# Mutating a minibinder against a Lactobacillus helveticus SIS domain protein

The starting design is a 64-residue minibinder with two helices. Helix 1 lays a largely nonpolar face against the target, an SIS domain-containing protein from Lactobacillus helveticus, while helix 2 adds scattered contacts.

Target: MLAAKRVYLFGVGHSGESAKDYEKTWLRIGLVAHAETDPHLQVQIATLLGEGDVVIGLSLSGHTRDTYDSLELAKDNGAKIITISNDLNSPISQLGDARLQTAVGEFINIGSVSGQVSQLYLCDVLA

Starting design: NKEEKKKKLIKQANLAIIAYAVILAIPILLSDDGEDKEEEIEEIQKEVNKMQKEAEEEIEKAFN

Predicted structure:
């Protein structure tokens, strides 16, 4: 079981579509994260977050102004930031307490890889 | 058609690998240990990079 009180996914435009895909895909393996794609709602949510909360910022380029502003506000309120982008040195990635890179490679979901992730998650939950 | 299916599988593998990384990172970031967090996160990214390479190789084999 994850220790976070709340987990949110922030993304806009094409990254917003990805955030909704992440939300659905991650639910299958037991990670509950709420995708928000409207920048005004992202800011409102960010004002309510604090310690114990996690925000995952999705920006393919790492230069999306609305996503940067929402993540910065959440970070200032004490939430932990995980960033997912193509450029670990982008402005958005530099807000991240953990910085993950996604689109450098042509990575795929095949049964063995997806199964490994699911098995590791289940082992952590049982431990 | 094959190329589009290949790209979709690559995207899905990346989503799963990133989910793994997030699952590991959340408890680390929420803990009170300061310096160990950075080392642990870096190790997660290294493992993610390895998994990403392995998945790409498996998909290339399946589509060749």
């Amino acid at each position: 079981m994850l220790a976070a009180k709340r987990v949110y996914l922030f993304g806009v435009g094409h990254s917003g579509e990805s955030a909704k895909d992440y939300e659905k895909t991650w639910l299958r393996i037991g990670l509950v994260a709420h995708a928000e794609t409207d920048p005004h709602l992202q800011v409102q949510i960010a004002t309510l977050l604090g310690e114990g909360d996690v925000v995952i910022g999705l920006s393919l380029s790492g230069h999306t102004r609305d996503t940067y502003d929402s993540l910065e506000l959440a970070k200032d309120n004490g939430a932990k930031i995980i960033t997912i982008s193509n450029d670990l040195n982008s402005p958005i990635s530099q807000l991240g307490d953990a910085r993950l890179q996604t689109a450098v490679g042509e990575f795929i979901n095949i049964g063995s890889v997806s199964g490994q992730v699911s098995q590791l998650y289940l082992c952590d939950v049982l431990a | 058609n094959k190329e589009e299916k290949k790209k979709k599988l690559i995207k899905q593998a990346n989503l799963a690998i990133i989910a793994y990384a997030v699952i590991l990172a959340i408890p680390i970031l929420l803990s009170d240990d300061g310096e160990d967090k950075e080392e642990e996160i870096e190790e997660i990214q290294k493992e993610v990079n390895k998994m990403q390479k392995e998945a790409e190789e498996e998909i290339e084999k399946a589509f060749n």

Every structure and outcome here is a model's prediction, with no laboratory measurement behind it. Each round mutates the working design, the best so far. Residues belong to the binder unless identified as the target's.

## Round 1: Ala13→Leu + Tyr20→Asn

Problem: What comes of enlarging one helix 1 residue and shrinking another?

Solution: The pair is predicted to be harmless, and the working design stays. Leu13 loses alanine's contact with target Ile108, while Asn20 only grazes target Ile29. The pose shifts, and new packing by Ile23 may offset the losses.

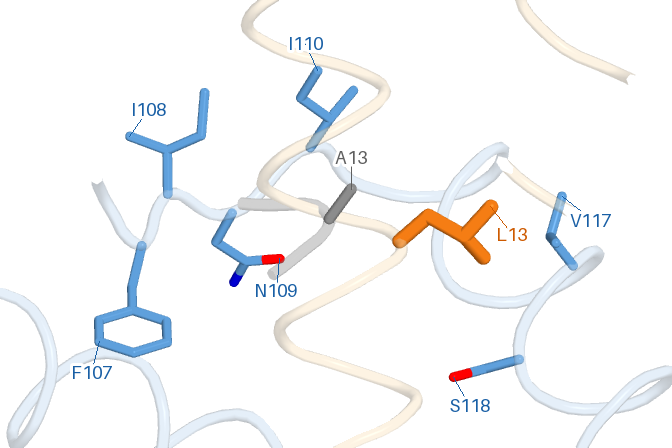
Ala13→Leu near target Ile108, with the old side chain gray, the new one orange and target residues blue. Here and below, any dashes link polar atoms that lie close in one sampled model; the text counts only contacts that most of the models share.

## Round 2: Ile10→Val + Glu58→Tyr

Problem: How do a shorter branched residue and a new aromatic fare?

Solution: Predicted affinity holds steady, so neither is kept. Val10 loses isoleucine's packing on target Glu106, Phe107 and Ile108, and Tyr58 loses glutamate's hydrogen bond to target Ser112. These contacts appear dispensable.

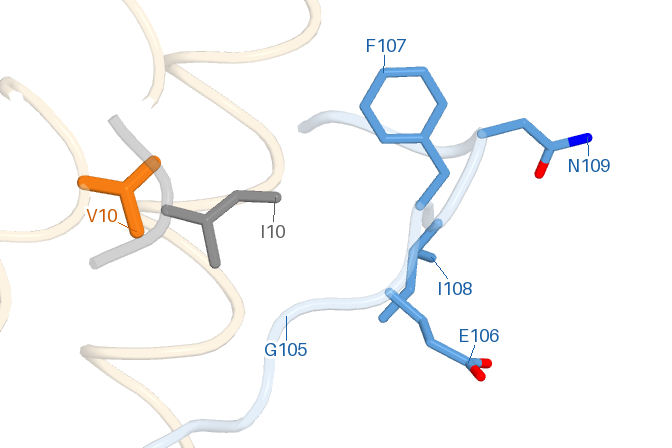
Ile10→Val beside target Glu106, Phe107 and Ile108.

## Round 3: Leu15→Ala + Lys37→Ser + Ala62→Glu

Problem: What if two side chains shrink and an acid is added?

Solution: Predicted binding is about the same, and nothing carries forward. Ala15 keeps leucine's contact with target Tyr22 and backbone hydrogen bond to target Trp26, and adds target Thr25. Ser37 removes a positive charge near target Lys80, without evident benefit. Position 62 stays off the interface.

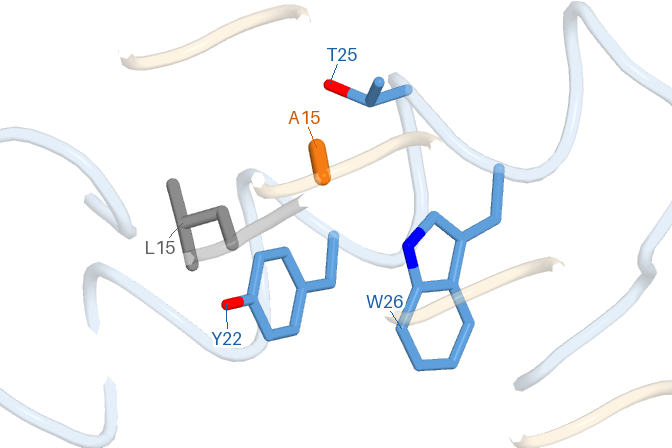
Leu15→Ala with target Tyr22, Thr25 and Trp26.

## Round 4: Asn14→Tyr + Tyr20→Phe

Problem: Does a new tyrosine matter when another loses its hydroxyl?

Solution: The model sees little difference, leaving the working design unchanged. Where asparagine merely brushed the target, Tyr14 packs on target Ala103 and Gly115 and hydrogen-bonds to the latter's backbone. Position 20 still makes no steady contact. Extra contacts need not raise predicted affinity.

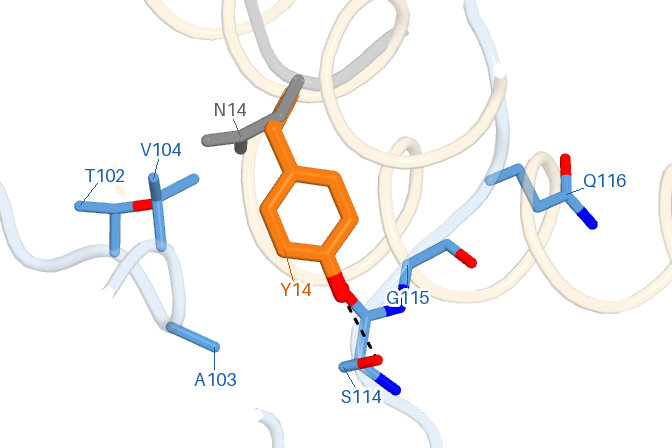
Asn14→Tyr near target Ala103 and Gly115, with the old binder overlaid on the new pose.

## Round 5: Val22→Gln + Leu29→Phe

Problem: What happens when an amide and an aromatic replace aliphatic residues?

Solution: This design is far less likely to bind, by the model, and is dropped. Val22 sat among target Trp26, Leu31, Ile56 and Ile82, and Leu29 against target Lys80, Ile82, Asp97 and Ala98. No reliable pose emerges. Burying polar glutamine is plausibly costly, though phenylalanine may contribute.

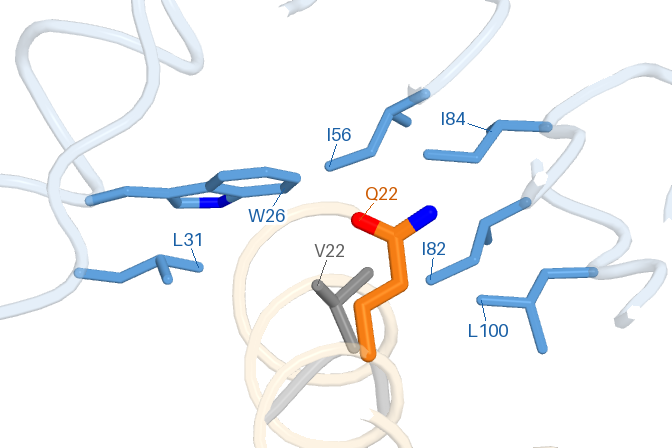
Val22→Gln among target Trp26, Leu31, Ile56 and Ile82, with the variant overlaid on the earlier pose.

## Round 6: Ile10→Glu + Asn14→Ser

Problem: What does a more polar early helix 1 do?

Solution: The changes are predicted to be harmless and are not retained. Glu10 keeps only target Glu106 from isoleucine's partners, pairing like charges, while Ser14 touches the target as lightly as asparagine did. Both positions seem tolerant.

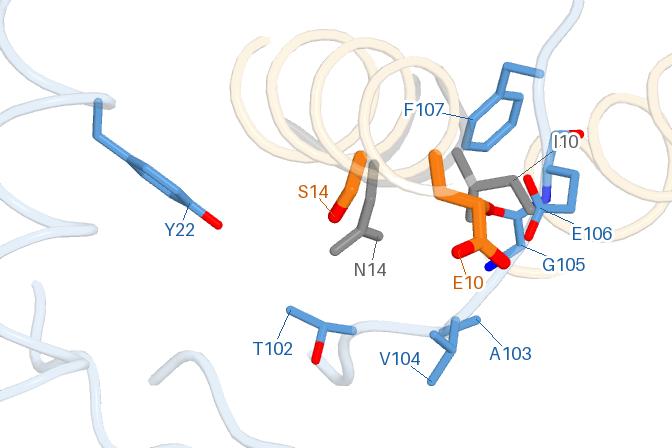
Ile10→Glu + Asn14→Ser near target Glu106 and Phe107.

## Round 7: Lys11→Arg + Leu15→Met + Ala19→Gly

Problem: How do two longer side chains combine with a glycine?

Solution: Predicted affinity increases, making this the working design. Arg11 keeps the salt bridge to target Asp21 and adds a hydrogen bond to target Ser18. Flexible Met15 extends leucine's packing from target Tyr22 to Asp21 and Thr25. Gly19 gives up packing on target Trp26, perhaps letting the helix settle, as Ile23 gains target Ile29 and Leu31. No single mutation can be credited.

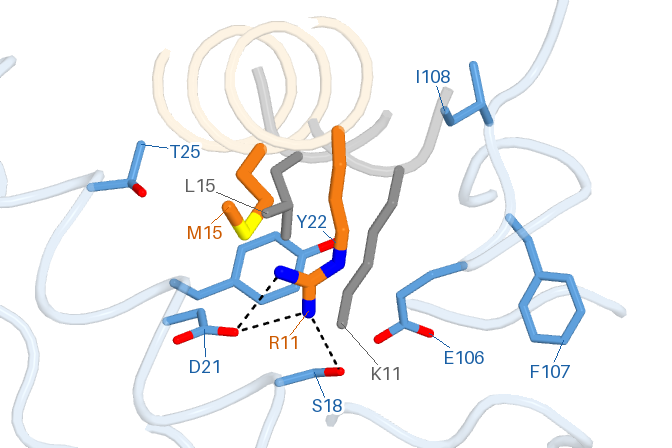
Leu15→Met + Lys11→Arg near target Ser18, Asp21, Tyr22 and Thr25.

## Round 8: Glu47→Asp + Lys53→Leu

Problem: Does helix 2 respond to a shorter acid and a lost charge?

Solution: Predicted binding barely moves, and both are set aside. The old residues only skimmed target Val113 and Asn109, respectively, and their replacements make no steady contact, so probably little is at stake.

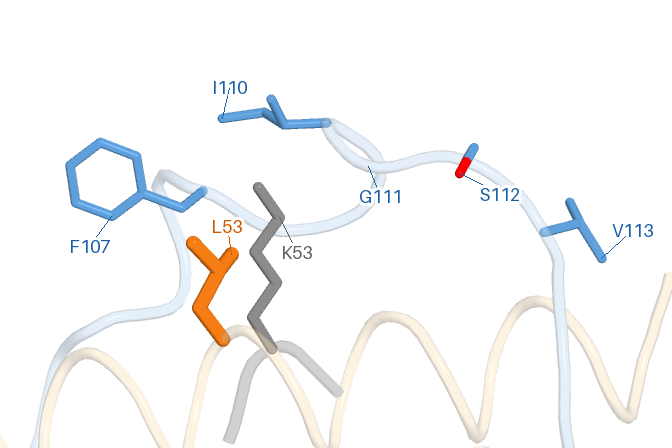
Lys53→Leu near target Ile110 and Val113.

## Round 9: Gly19→Lys + Lys50→Pro + Ala55→Leu

Problem: What follows from introducing lysine, proline and leucine together?

Solution: The trio is predicted to be very harmful and is discarded. Unlike glycine, Lys19 forms a salt bridge with target Asp21, but Arg11 loses its own. Pro50 loses lysine's packing on target Val113 and may distort helix 2, since proline lacks a backbone hydrogen-bond donor. Position 55 remains out of contact.

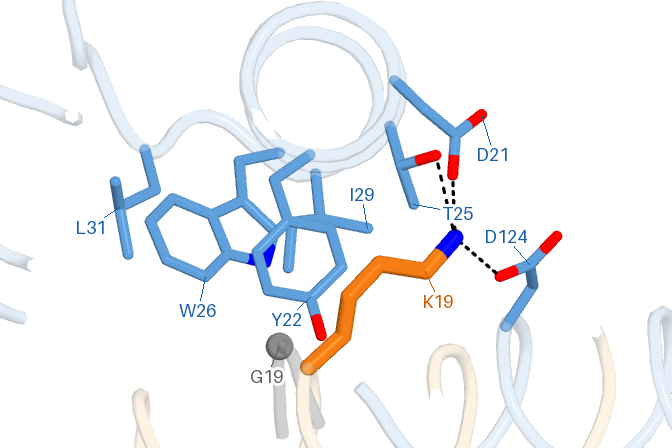
Gly19→Lys with target Asp21, Tyr22 and Thr25.

## Round 10: Glu54→Lys + Glu56→Arg

Problem: What does reversing two helix 2 charges do?

Solution: It is predicted to improve binding, and both mutations join the working design. The glutamates hardly touched the target. Lys54 makes no steady contact, but Arg56 packs on target Val125 and hydrogen-bonds to its backbone. In the shifted pose, Asn14 bonds to target Asp124 and Ile18 reaches target Leu122. Arginine's reach or the more positive charge could be responsible.

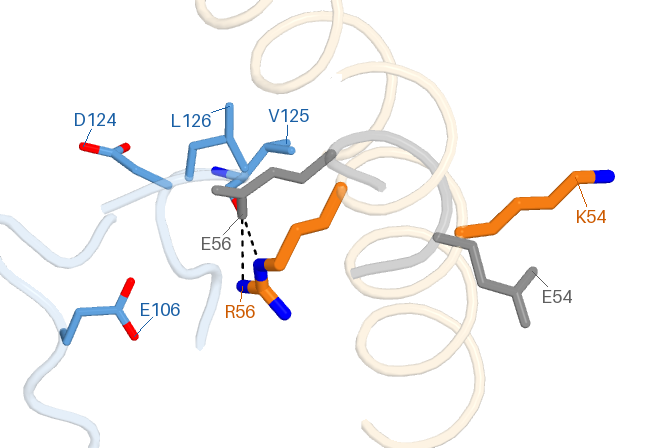
Glu56→Arg + Glu54→Lys near target Asp124 and Val125, with the old binder overlaid on the new pose.

## Round 11: Ile17→Met + Glu38→Asp

Problem: How do two conservative swaps fare?

Solution: Predicted affinity decreases, so neither is kept. Position 17 still only grazes target Leu122, and Asp38 loses a faint touch on target Ser118. These small differences explain little, though the pose shifts, costing Asn14 and Ile18 their new contacts.

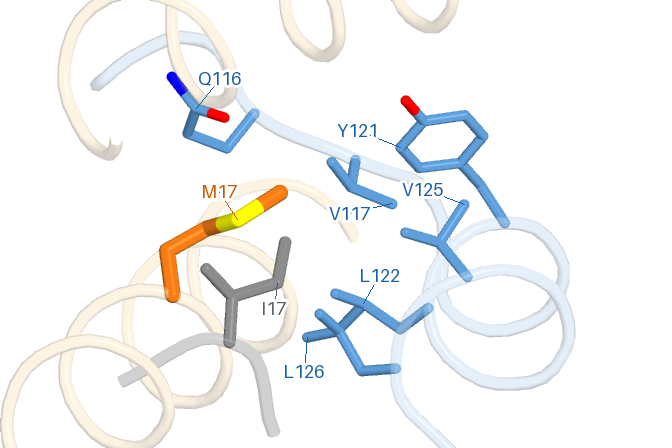
Ile17→Met near target Tyr121, Leu122 and Val125.

## Round 12: Met15→Asn + Ala55→Leu

Problem: What if helix 1 gains an amide and helix 2 a leucine?

Solution: The pair is predicted to impair binding and is dropped. Asn15 retains methionine's contacts except with target Asp21. Leu55 now packs on target Leu122, which Ile18 loses. Alanine was tolerated at position 15, so asparagine's polarity or weak helix preference is likelier to matter than its size. Leu55 may also contribute.

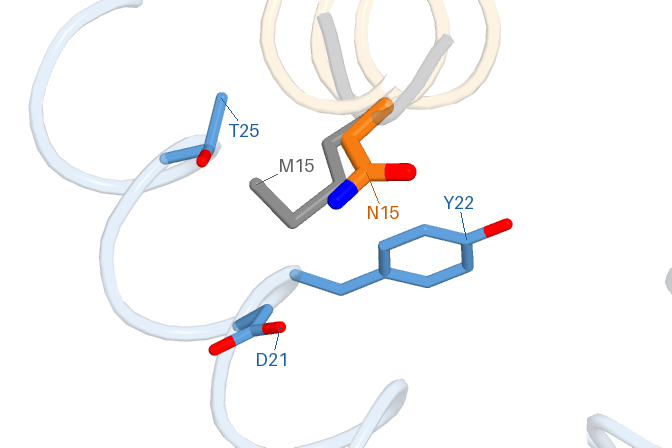
Met15→Asn beside target Asp21, Tyr22 and Thr25, with the old binder overlaid on the new pose.

## Round 13: Arg11→His + Leu29→Phe

Problem: What do two ring side chains do to helix 1?

Solution: The model finds binding less likely, and the working design stands. Shorter, mostly neutral His11 loses the salt bridge to target Asp21. Phe29 keeps target Asp97 and Ala98 but loses target Lys80 and Ile82, suggesting that the ring fits less well than leucine.

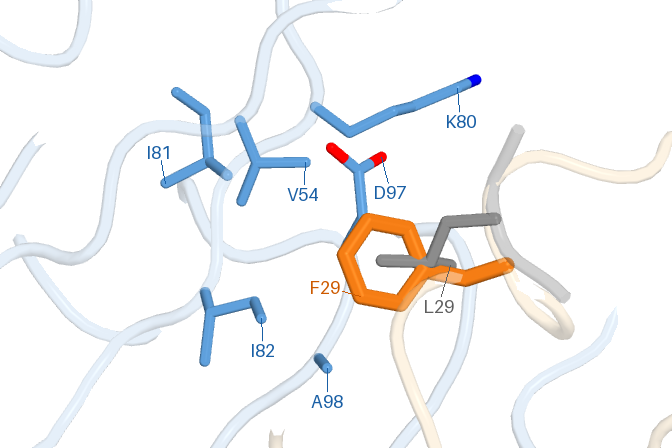
Leu29→Phe with target Lys80, Ile82, Asp97 and Ala98.

## Round 14: Leu29→Phe + Arg56→Asp

Problem: How does this phenylalanine fare alongside a charge reversal?

Solution: The combination is predicted to be harmful and is not kept. Phe29 reaches target Ser112 but again loses target Lys80 and Ile82, while Asp56 loses arginine's hold on target Val125. Every Phe29 variant so far lowers predicted affinity, although none tests it alone.

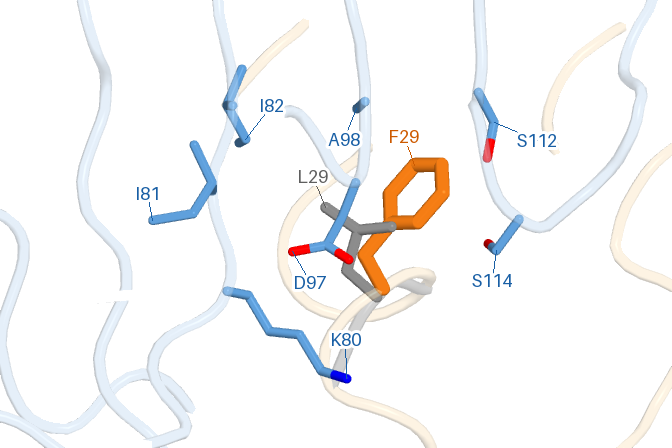
Leu29→Phe near target Lys80, Ile82 and Ser112.

## Round 15: Ile41→Leu + Gln45→Asn

Problem: Do close chemical relatives matter in helix 2?

Solution: Predicted affinity is essentially unchanged, as is the working design. Leu41 preserves isoleucine's packing on target Ser118 and Leu120. Shorter Asn45 exchanges target Leu120 and Tyr121, including a backbone hydrogen bond, for target Ile110, apparently at little cost.

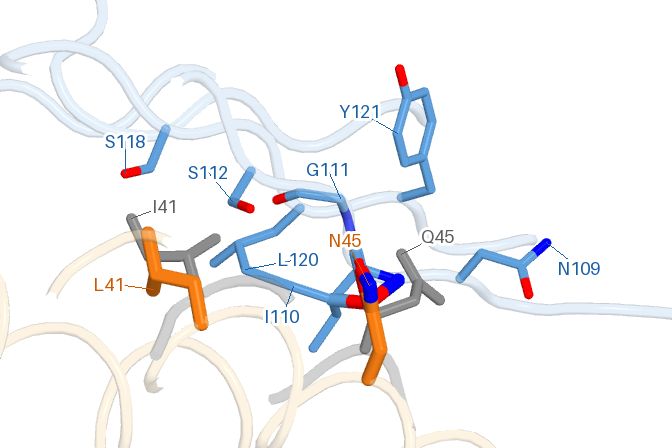
Gln45→Asn + Ile41→Leu near target Ile110, Ser118, Leu120 and Tyr121.

## Round 16: Val22→Thr + Ala55→Thr

Problem: What is the effect of a threonine in each helix?

Solution: Predicted affinity falls, and both are discarded. Thr22 resembles valine in shape but keeps only target Leu31, losing target Trp26 and Ile56. Thr55 loses a slight touch on target Val125. As with glutamine, a polar group at position 22 probably suits this oily pocket poorly.

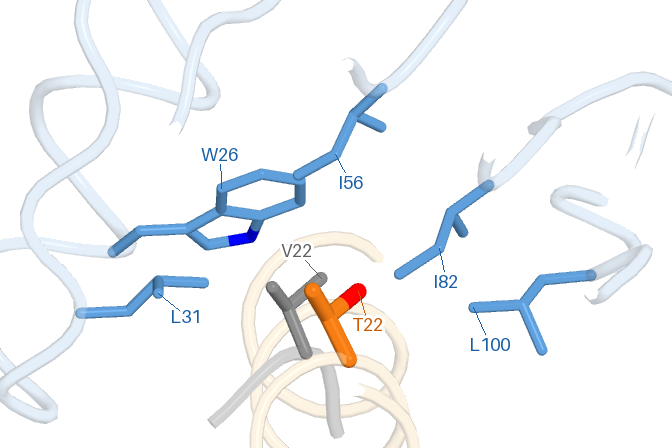
Val22→Thr among target Trp26, Leu31 and Ile56.

## Round 17: Leu9→Ala + Val48→Ser

Problem: What comes of trimming two hydrophobic side chains?

Solution: The design is more likely to bind, by the model, and becomes the working design. Position 9 has no steady contact before or after, and Ser48 loses valine's packing on target Leu122. The direct contacts do not explain the gain. It may come from the shifted pose, which restores Ile18, Ala21 and Ile41 to target Thr102, Leu100 and Ala98, respectively.

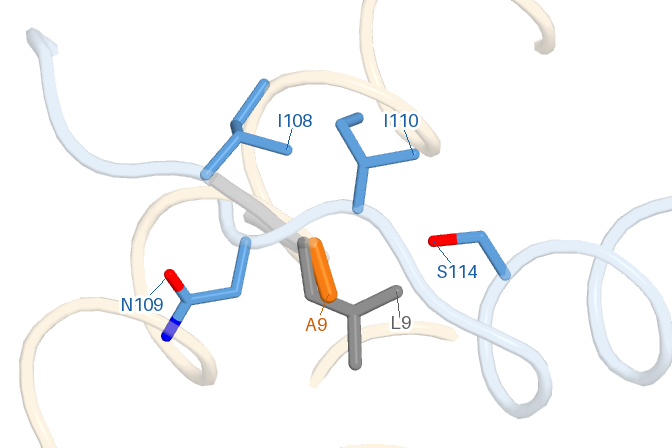
Leu9→Ala near target Ile108 and Ile110, with the old binder overlaid on the new pose.

## Round 18: Leu30→Ile + Ile41→Glu

Problem: What happens with a leucine isomer and a new acid?

Solution: These are predicted to impair binding and are left behind. Leu30 packed on target Ala3, Ala4, Gly52 and Val54, whereas Ile30 meets only target Leu2 and Ala4. Glu41 loses isoleucine's packing on target Ala98. Altered branching or the added charge could explain why the binder adopts a different pose.

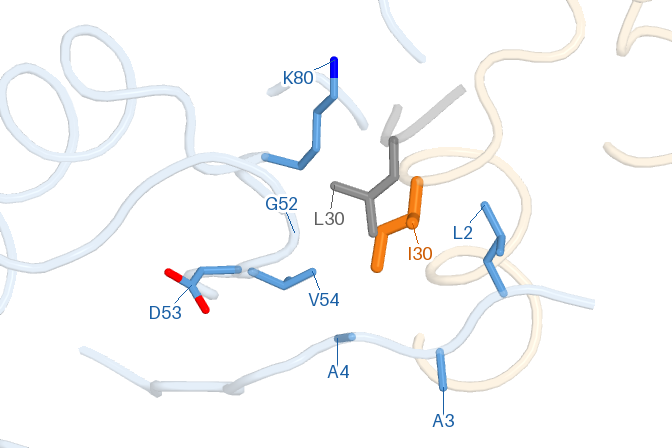
Leu30→Ile near target Leu2, Ala3, Ala4, Gly52 and Val54.

## Round 19: Arg11→Tyr + Leu24→Lys

Problem: What if helix 1 loses one positive charge and gains another?

Solution: The exchange is predicted to be harmless, and the working design stays. Arg11 by now only brushes target Asp21. Tyr11 hydrogen-bonds to target Ser18 and Asp21 and packs on target Val104 and Phe107, but Gln52 loses target Ala103, perhaps cancelling any gain. Position 24 remains off the interface.

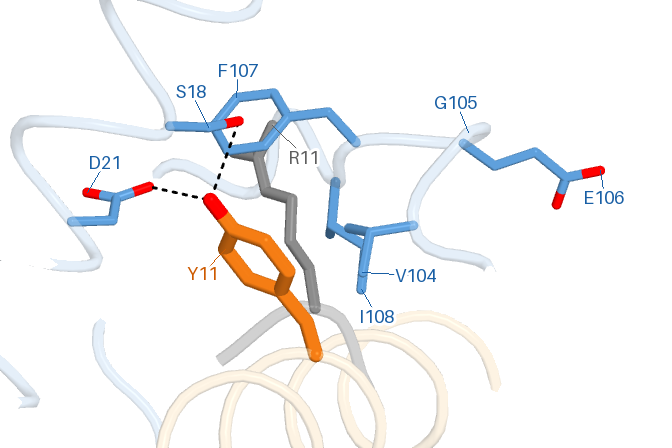
Arg11→Tyr with target Ser18, Asp21, Val104 and Phe107.

## The final design

The best design comes from round 17 and carries Leu9→Ala + Lys11→Arg + Leu15→Met + Ala19→Gly + Val48→Ser + Glu54→Lys + Glu56→Arg. It is predicted to bind far better than the start, with a confidently modelled interface.

Final design: NKEEKKKKAIRQANMAIIGYAVILAIPILLSDDGEDKEEEIEEIQKESNKMQKKAREEIEKAFN

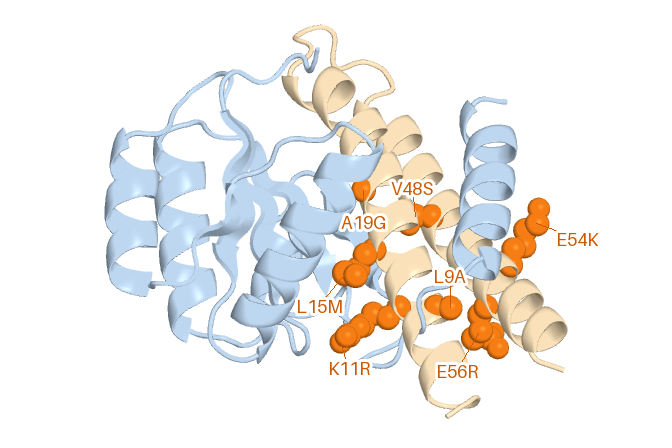
The final complex, with the target pale blue, the binder pale orange and side chains that differ from the start as orange spheres.

## What this target wants

The predictions favor a nonpolar helix 1 face. Val22 sits among target Trp26, Leu31, Ile56 and Ile82, flanked by Ile18, Ala21, Ile23 and Ile26. Leucines suit position 29, against target Lys80 and Ile82, and position 30, against target Ala3 and Val54. Flexible Met15 covers target Asp21, Tyr22 and Thr25, with tiny glycine a turn away. Position 11 accepts arginine or tyrosine.

On helix 2, the predictions favor an aliphatic residue at 41, while Asn49 and Gln52 supply hydrogen bonds around target Gln101. Ser48, Lys54 and Arg56 arrive in rounds that raise predicted affinity, though none is a main contact in the final pose.

The model's results argue against polar residues at 22, phenylalanine at 29 and proline within helix 2, and more tentatively against Asn15, Lys19, Ile30, Glu41 and Asp56. All were tried alongside other mutations, so these individual preferences remain inferences.